Interviewer: A phenylalanine on one of the target's strands stands out at this site, surrounded by side chains from our minibinder. The target is an MD-2-related lipid-recognition domain-containing protein from Opisthorchis.

Target sequence: MRVPHSLLLFTSVSLFVNAGTVRYTDCGSSVTVHSVAVEPCYGTPCSLSRGSTATTQISFQADQHAGSGGKAEVSGIVGGFSVPVKLDSPQICGHVQPKCPLQSGQWYTYTKAMYIDPSYSPMQLSVRWVLKDSYGGQMVCVEIPVQLV

Starting binder: QFEFDFDLSNYDDPEEYLRRLERYIEELQRRRAAASSDDDASEIDQRLQAAQAARQLLMFYIKQEEQSQ

Backbone model:
């Protein structure tokens, strides 16, 4: 009988650790960012379909400056150009779990779905998410390379 | 040679920024037509691809701002 316990443990960790989680660049977060996820995500960089919705999740640990939470901002970064992307509901509160107010030392997951307009051409860019505190300070800054298909 | 500020946050008027970006693209196209080496042409082509992608993003942003007014 050949049933290596190492294989079961190895398979469980390898197959499910990367579900939805993506590589990102930290662009100046003042708090600890633990993970970024994009769903759906196909490949590296994530291939995102035009005409579909992509959901981003950012897990971070709030600090003493977070307060009631501020606004999220999104930009498209391509070839050094930084172009803002409009968010319909930019307030962080209403999009985090657990609910606001943000308490120092607590872990939060920010979640936001965004529709990708089908009129875009295929392109590769980085999507920058900035989550600001109630004073306009930068709590989270992450850049996620993506390919629009 | 036309210089360009790549950061939209320096402008209060996205439509003026778009006009500047379109003039920048036109200048790059003129330089591309005049390019005499493969290295120069490749560098200009990379910049053009980025500028045209930025133009698409900016046009969509402007359209969304108009629809929310």
């Amino acid at each position: 009988m050949r049933v290596p316990h190492s294989l079961l443990l190895f398979t469980s960790v390898s197959l499910f650790v990367n579900a939805g989680t993506v590589r990102y660049t930290d662009c100046g977060s003042s708090v600890t960012v633990h993970s970024v996820a994009v769903e759906p995500c196909y490949g590296t960089p994530c291939s995102l379909s035009r005409g579909s919705t992509a959901t981003t999740q950012i897990s971070f640990q709030a600090d003493q400056h977070a307060g009631s939470g501020g606004k999220a901002e999104v930009s498209g970064i391509v070839g050094g150009f930084s172009v803002p992307v409009k968010l319909d509901s930019p307030q962080i509160c209403g999009h985090v779990q657990p609910k606001c107010p943000l308490q120092s030392g607590q872990w939060y997951t920010y979640t936001k779905a965004m529709y990708i307009d089908p009129s875009y051409s295929p392109m590769q860019l980085s999507v920058r998410w900035v989550l600001k505190d109630s004073y306009g300070g930068q709590m989270v800054c992450v850049e996620i390379p993506v390919q629009l298909v | 040679q036309f210089e360009f500020d790549f950061d939209l946050s320096n402008y209060d008027d996205p439509e003026e920024y778009l006009r500047r970006l379109e003039r920048y693209i036109e200048e790059l196209q003129r330089r591309r037509a005049a390019a005499s080496s493969d290295d120069d042409a490749s560098e200009i082509d990379q910049r053009l691809q980025a500028a045209q992608a930025a133009r698409q993003l900016l046009m969509f942003y402007i359209k969304q701002e108009e629809q929310s007014q």

How do they meet?

Designer: All structures here are modeled, so every effect on binding is a prediction. The phenylalanine is Phe81, enclosed by a binder loop and both binder helices. Helix 2 continues across the target's Val83 and Tyr120 toward Lys86. Residues numbered above 69 are the target's; the others we discuss are the binder's. The best design so far is the template for each new one.

Interviewer: What do mutations Q56E and Y61A do in helix 2?

Designer: They are predicted to diminish binding sharply. Glu56 keeps the hydrogen bonds to Ser121, but Ala61 only grazes Pro84, where tyrosine covered Pro84, Val85 and Lys86. Losing the ring is the likelier cause.

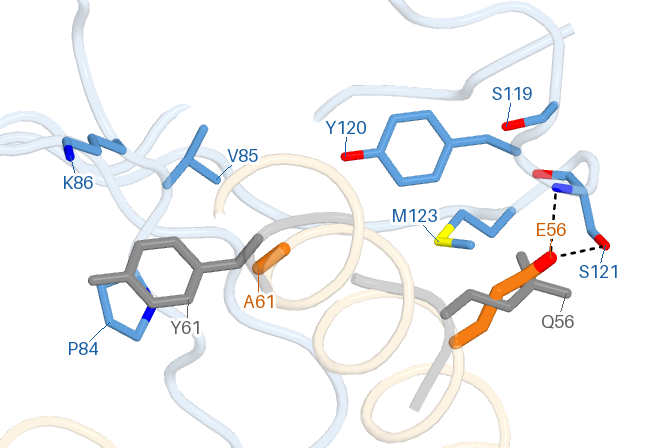
Q56E and Y61A near Ser121 and Pro84 to Lys86, with old side chains gray, new ones orange and target residues blue. The close-ups each come from a single predicted structure, whose polar contacts are dashed; the text follows the consensus of the predictions, so the two can differ.

Interviewer: And A53M with Y61Q?

Designer: That ranks far lower. Met53 touches Val78 and Met123, as alanine did. Gln61 meets Val85 and hydrogen-bonds to the Lys86 backbone, but leaves Pro84. Both Tyr61 replacements also cost Gln64 its Lys86 contact, suggesting the ring supports this patch.

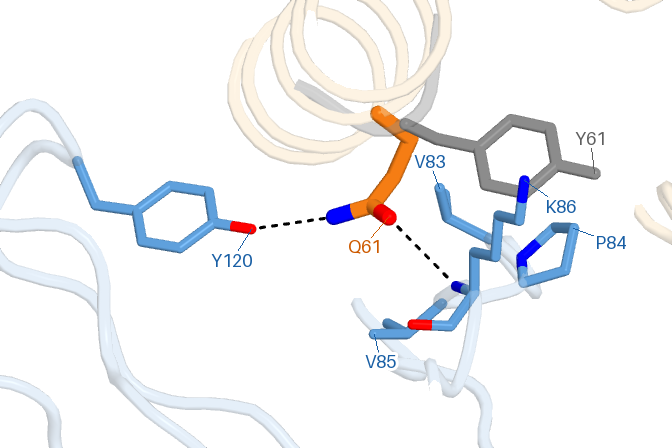
Y61Q beside Pro84, Val85 and Lys86.

Interviewer: What about F6M in the loop and A50F in helix 2?

Designer: The pair comes out ahead in the prediction and becomes the template. Met6 preserves the contacts with Gly80 and Phe81 and the backbone hydrogen bond to Ser82. Phe50 reaches beyond Phe81 to Val78 and Gly79. The extra coverage may help, though either mutation could be responsible.

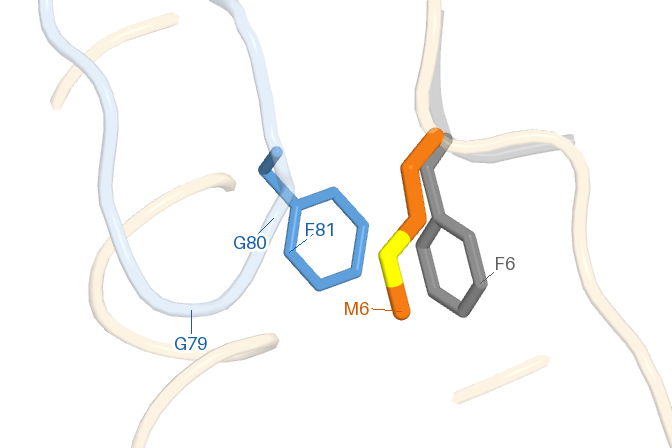
F6M beside Gly79, Gly80 and Phe81.

Interviewer: How do L57A and F60H fare?

Designer: They underperform in silico. Leu57 lay against Gly76, Val83 and Tyr120; alanine reaches only Val83. His60 trades contact with Asp117 and Tyr120 for a hydrogen bond to Ser119, probably poor compensation for the lost nonpolar surface.

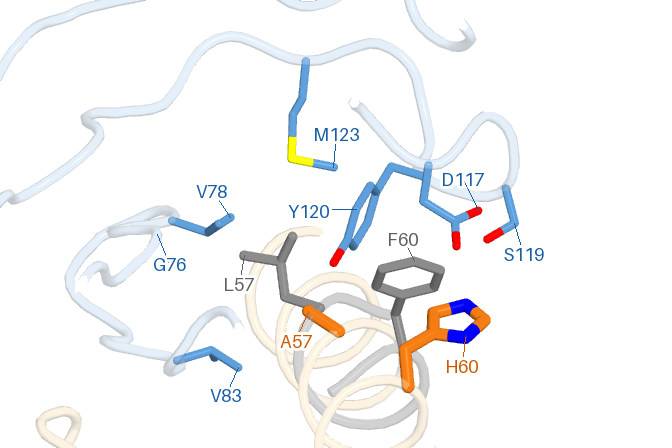
L57A and F60H near Val83, Ser119 and Tyr120.

Interviewer: What happens with A54L, L58H and Q64R?

Designer: They fall far behind in the prediction. The original residues met Phe81, Val83 and Lys86, respectively. Now the model cannot place the binder reliably, so no new contacts can explain the drop.

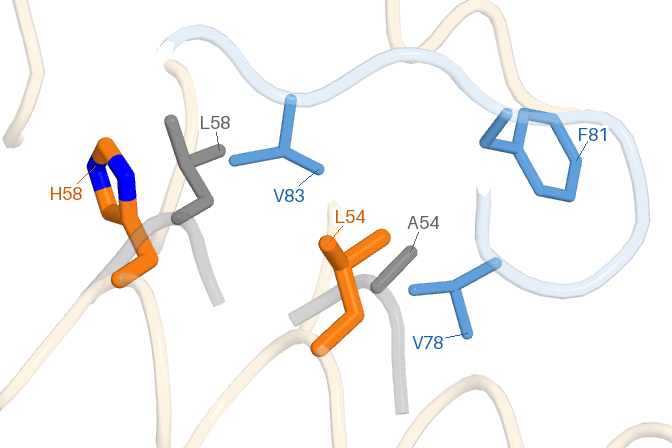
A54L and L58H near Phe81 and Val83.

Interviewer: And Q56N with F60V?

Designer: These are predicted to boost binding, and both carry forward. The shorter Asn56 retains the Ser121 hydrogen bonds, adds one to the Ser119 backbone and touches Met123. Val60 keeps Asp117 and Tyr120 while adding Ser119. Nearby, Lys63 gains a salt bridge to Asp117 and a hydrogen bond to Ser119, and Gln64 hydrogen-bonds to Asp117. Smaller side chains may let the helix settle against this target loop.

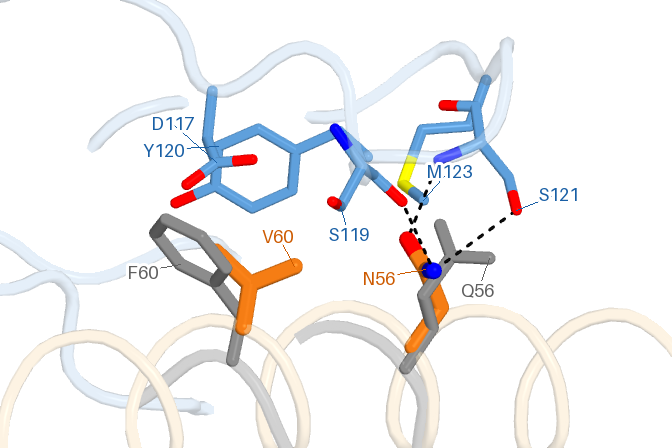
Q56N and F60V near Asp117, Ser119, Tyr120 and Ser121.

Interviewer: What comes of L8Y in the loop, with L57R?

Designer: The design ranks much lower. Tyr8 keeps Pro84 but loses Val83 and the backbone bond to Ser82; Met6 loses its Ser82 bond too. Arg57 gives up Gly76, Met123 and Leu125, and its charge probably suits this greasy patch poorly.

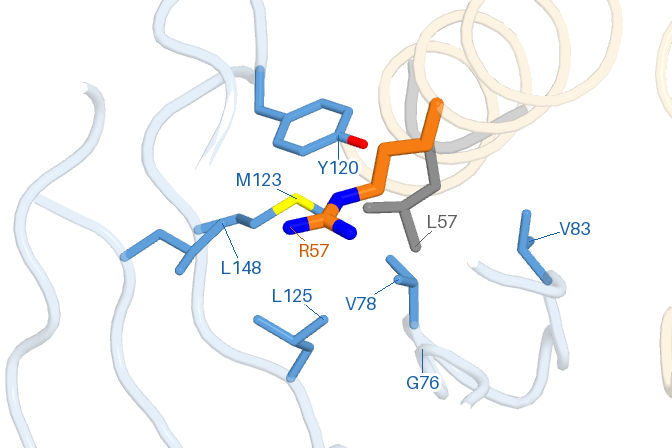
L57R among Val83, Tyr120, Met123 and Leu125.

Interviewer: Suppose we add tyrosines, V60Y and E65Y?

Designer: That underperforms in silico. Tyr60 loses Ser119, and Lys63 loses its links to Asp117 and Ser119, consistent with a large ring crowding that loop. Tyr65 merely brushes Lys86, where glutamate made a salt bridge.

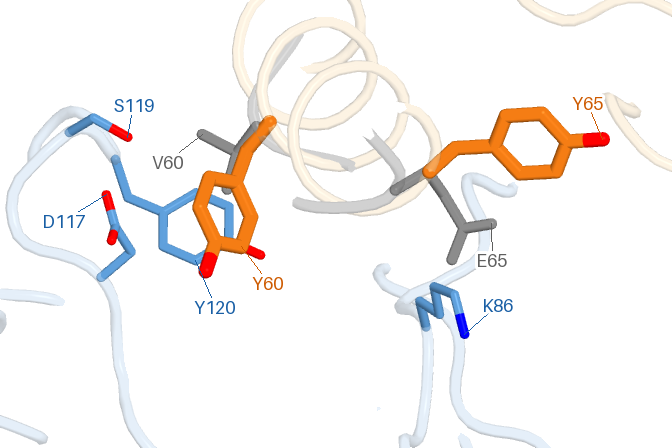
V60Y and E65Y near Lys86, Asp117 and Ser119.

Interviewer: How about Y17E in helix 1, with L57W?

Designer: Predicted binding diminishes. Glu17 loses tyrosine's faint contact with Phe81. Trp57 reaches Val85 and Leu148 but leaves Gly76 and Met123, while Phe4 comes off Phe81. New hydrogen bonds appear elsewhere, so the bulky ring may be shifting the binder.

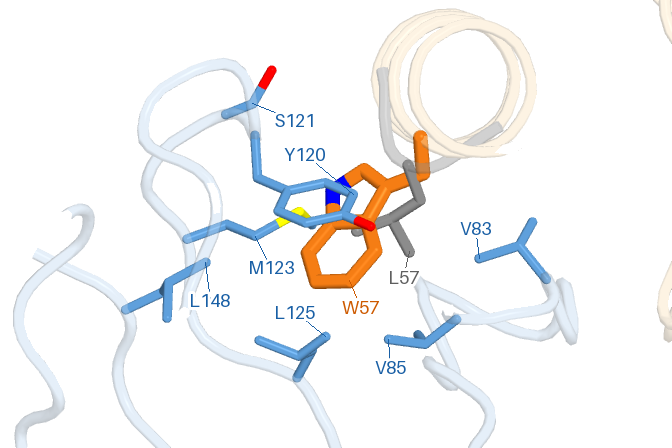
L57W near Val85, Met123 and Leu148.

Interviewer: And A51E with A54H?

Designer: They come out behind in the prediction. Both still touch Phe81, but Met6 loses Gly80, Phe81 and its Ser82 bond. Larger, polar side chains here may displace the binder's loop.

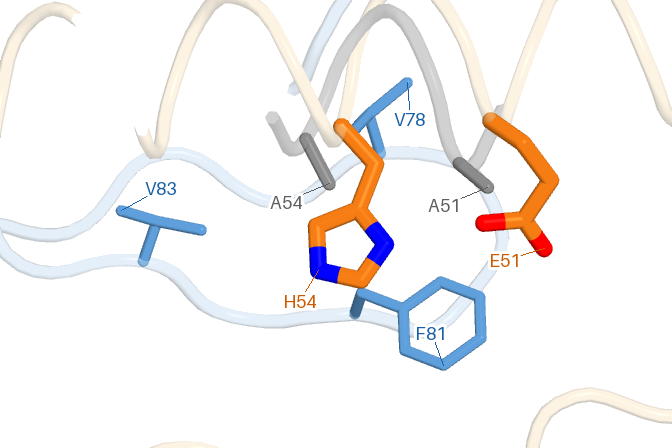
A51E and A54H near Val78, Phe81 and Val83.

Interviewer: What do L8A, E26A and F50N do together?

Designer: They rank higher, giving a new template. Ala8 sheds Val83 and Pro84 but keeps the Ser82 backbone bond. Asn50 retains Gly79 and Phe81 while losing Val78. Position 26, in helix 1, has no lasting target contact either way. The contacts don't explain the gain, but a ring at 50 appears dispensable.

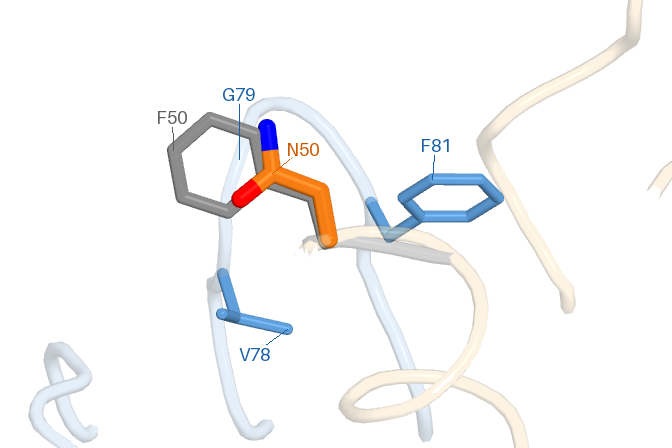
F50N beside Val78, Gly79 and Phe81.

Interviewer: What about D7H and A8G in the loop, with L57I?

Designer: This design underperforms in silico. His7 loses aspartate's slight touch on Ser82, and both Met6 and Gly8 lose their backbone bonds to it, perhaps because glycine loosens the loop. Ile57, branched closer to its backbone than leucine, misses Gly76 and Leu125.

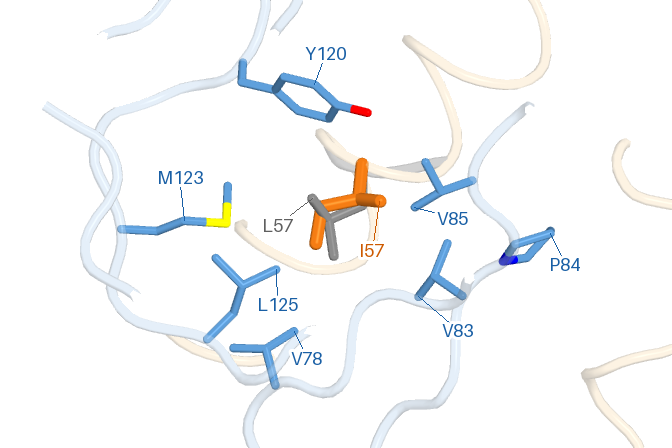
L57I near Val83, Tyr120, Met123 and Leu125.

Interviewer: And M6L with L57F?

Designer: They rank about level with the template, which stays. Leu6 reproduces methionine's contacts. Phe57 keeps all of leucine's partners and adds Val78 and Val85, but Tyr24 and Asn50 slip off Phe81. The gains and losses may cancel.

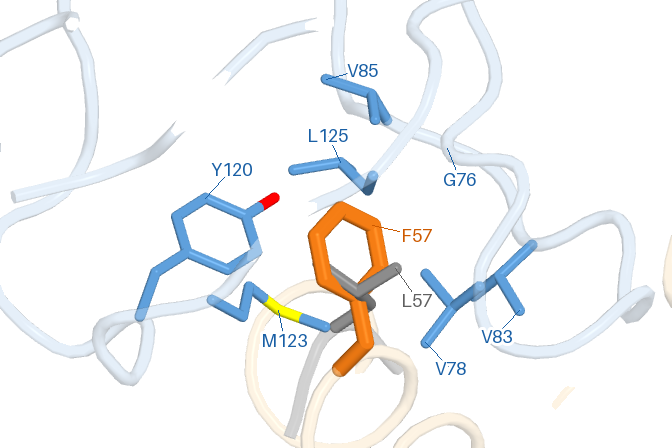
L57F among Gly76, Val78, Val83, Val85 and Leu125.

Interviewer: How do M6P and Y17R turn out?

Designer: They are predicted to diminish binding. Pro6 still touches Phe81 but loses Gly80 and the Ser82 bond, plausibly because proline has no backbone NH to donate. Ala8 loses its bond as well. New hydrogen bonds from Arg17 and Asp7 to the Ser82 backbone apparently don't compensate.

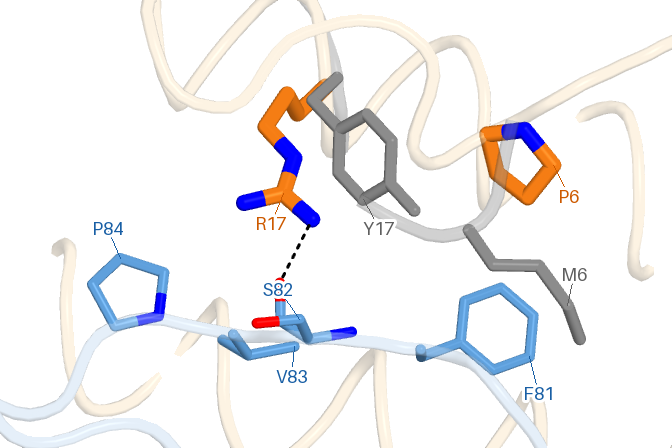
M6P and Y17R near Phe81 and Ser82, with the old binder laid onto the new pose.

Interviewer: What follows from A51I and N56L?

Designer: A lower ranking. Leu56 still touches Tyr120 and Ser121, but loses asparagine's hydrogen bonds to Ser119 and Ser121. Ile51 stays on Phe81 while Tyr24 and Asn50 lose it, which suggests crowding.

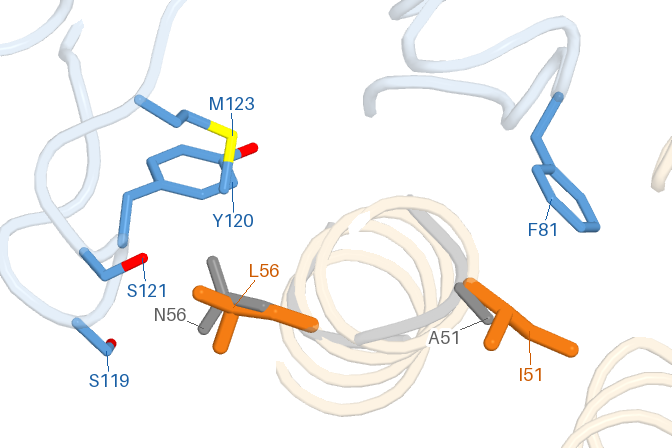
A51I and N56L near Phe81, Ser119 and Ser121.

Interviewer: And N50D with A51Q?

Designer: They come out behind in the prediction. Asp50 keeps Gly79 but leaves Phe81. Gln51 touches Phe81, yet Tyr24 again loses it. Either the new charge or the added bulk could be responsible.

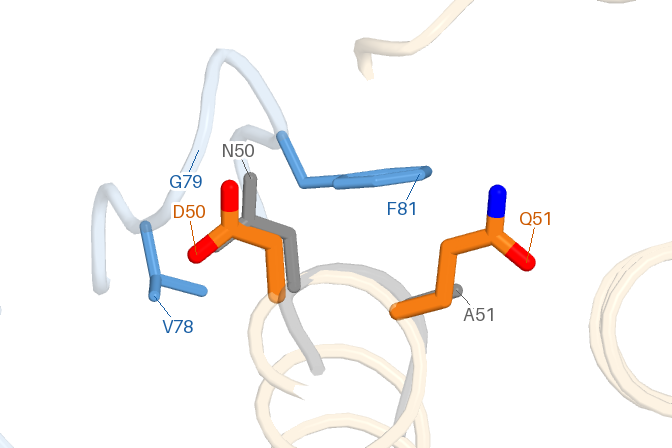
N50D and A51Q beside Gly79 and Phe81.

Interviewer: Which design is best overall?

Designer: The template carrying F6M, L8A, E26A, F50N, Q56N and F60V. It ranks far higher than the start, with a confidently predicted interface.

Final binder: QFEFDMDASNYDDPEEYLRRLERYIAELQRRRAAASSDDDASEIDQRLQNAQAARNLLMVYIKQEEQSQ

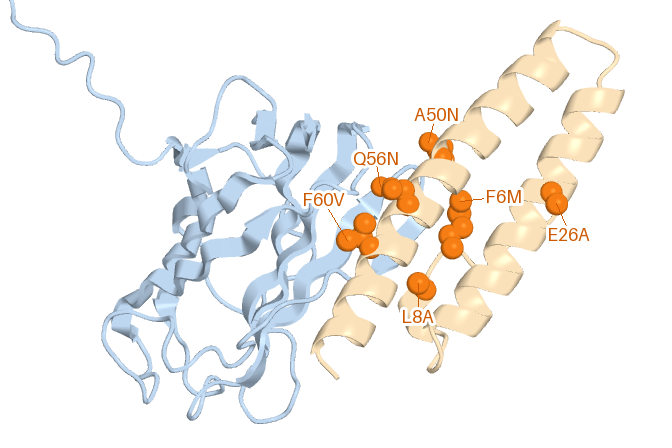
The final complex, with the target pale blue, the binder pale orange and side chains that differ from the start as orange spheres.

Interviewer: So what does this target want from a binder?

Designer: The mutations come in groups, so individual preferences are inferred. The predictions favor enclosing Phe81 with hydrophobic residues at 4, 6, 21 and 24, leaving alanines at 51 and 54 to make room. Position 50 accepts phenylalanine or asparagine, and the backbones of 6 and 8 should stay paired with Ser82.

Further along helix 2, they favor leucine or possibly phenylalanine at 57 for the patch around Val83, and tyrosine at 61 over Pro84 to Lys86. Asparagine at 56 hydrogen-bonds to Ser119 and Ser121, compact valine fits at 60, and Lys63 and Glu65 complement the charges of Asp117 and Lys86.

They argue against bulk at 51 and 54, proline at 6, glycine at 8, a charged, tiny, beta-branched or oversized residue at 57, and removing the ring at 61.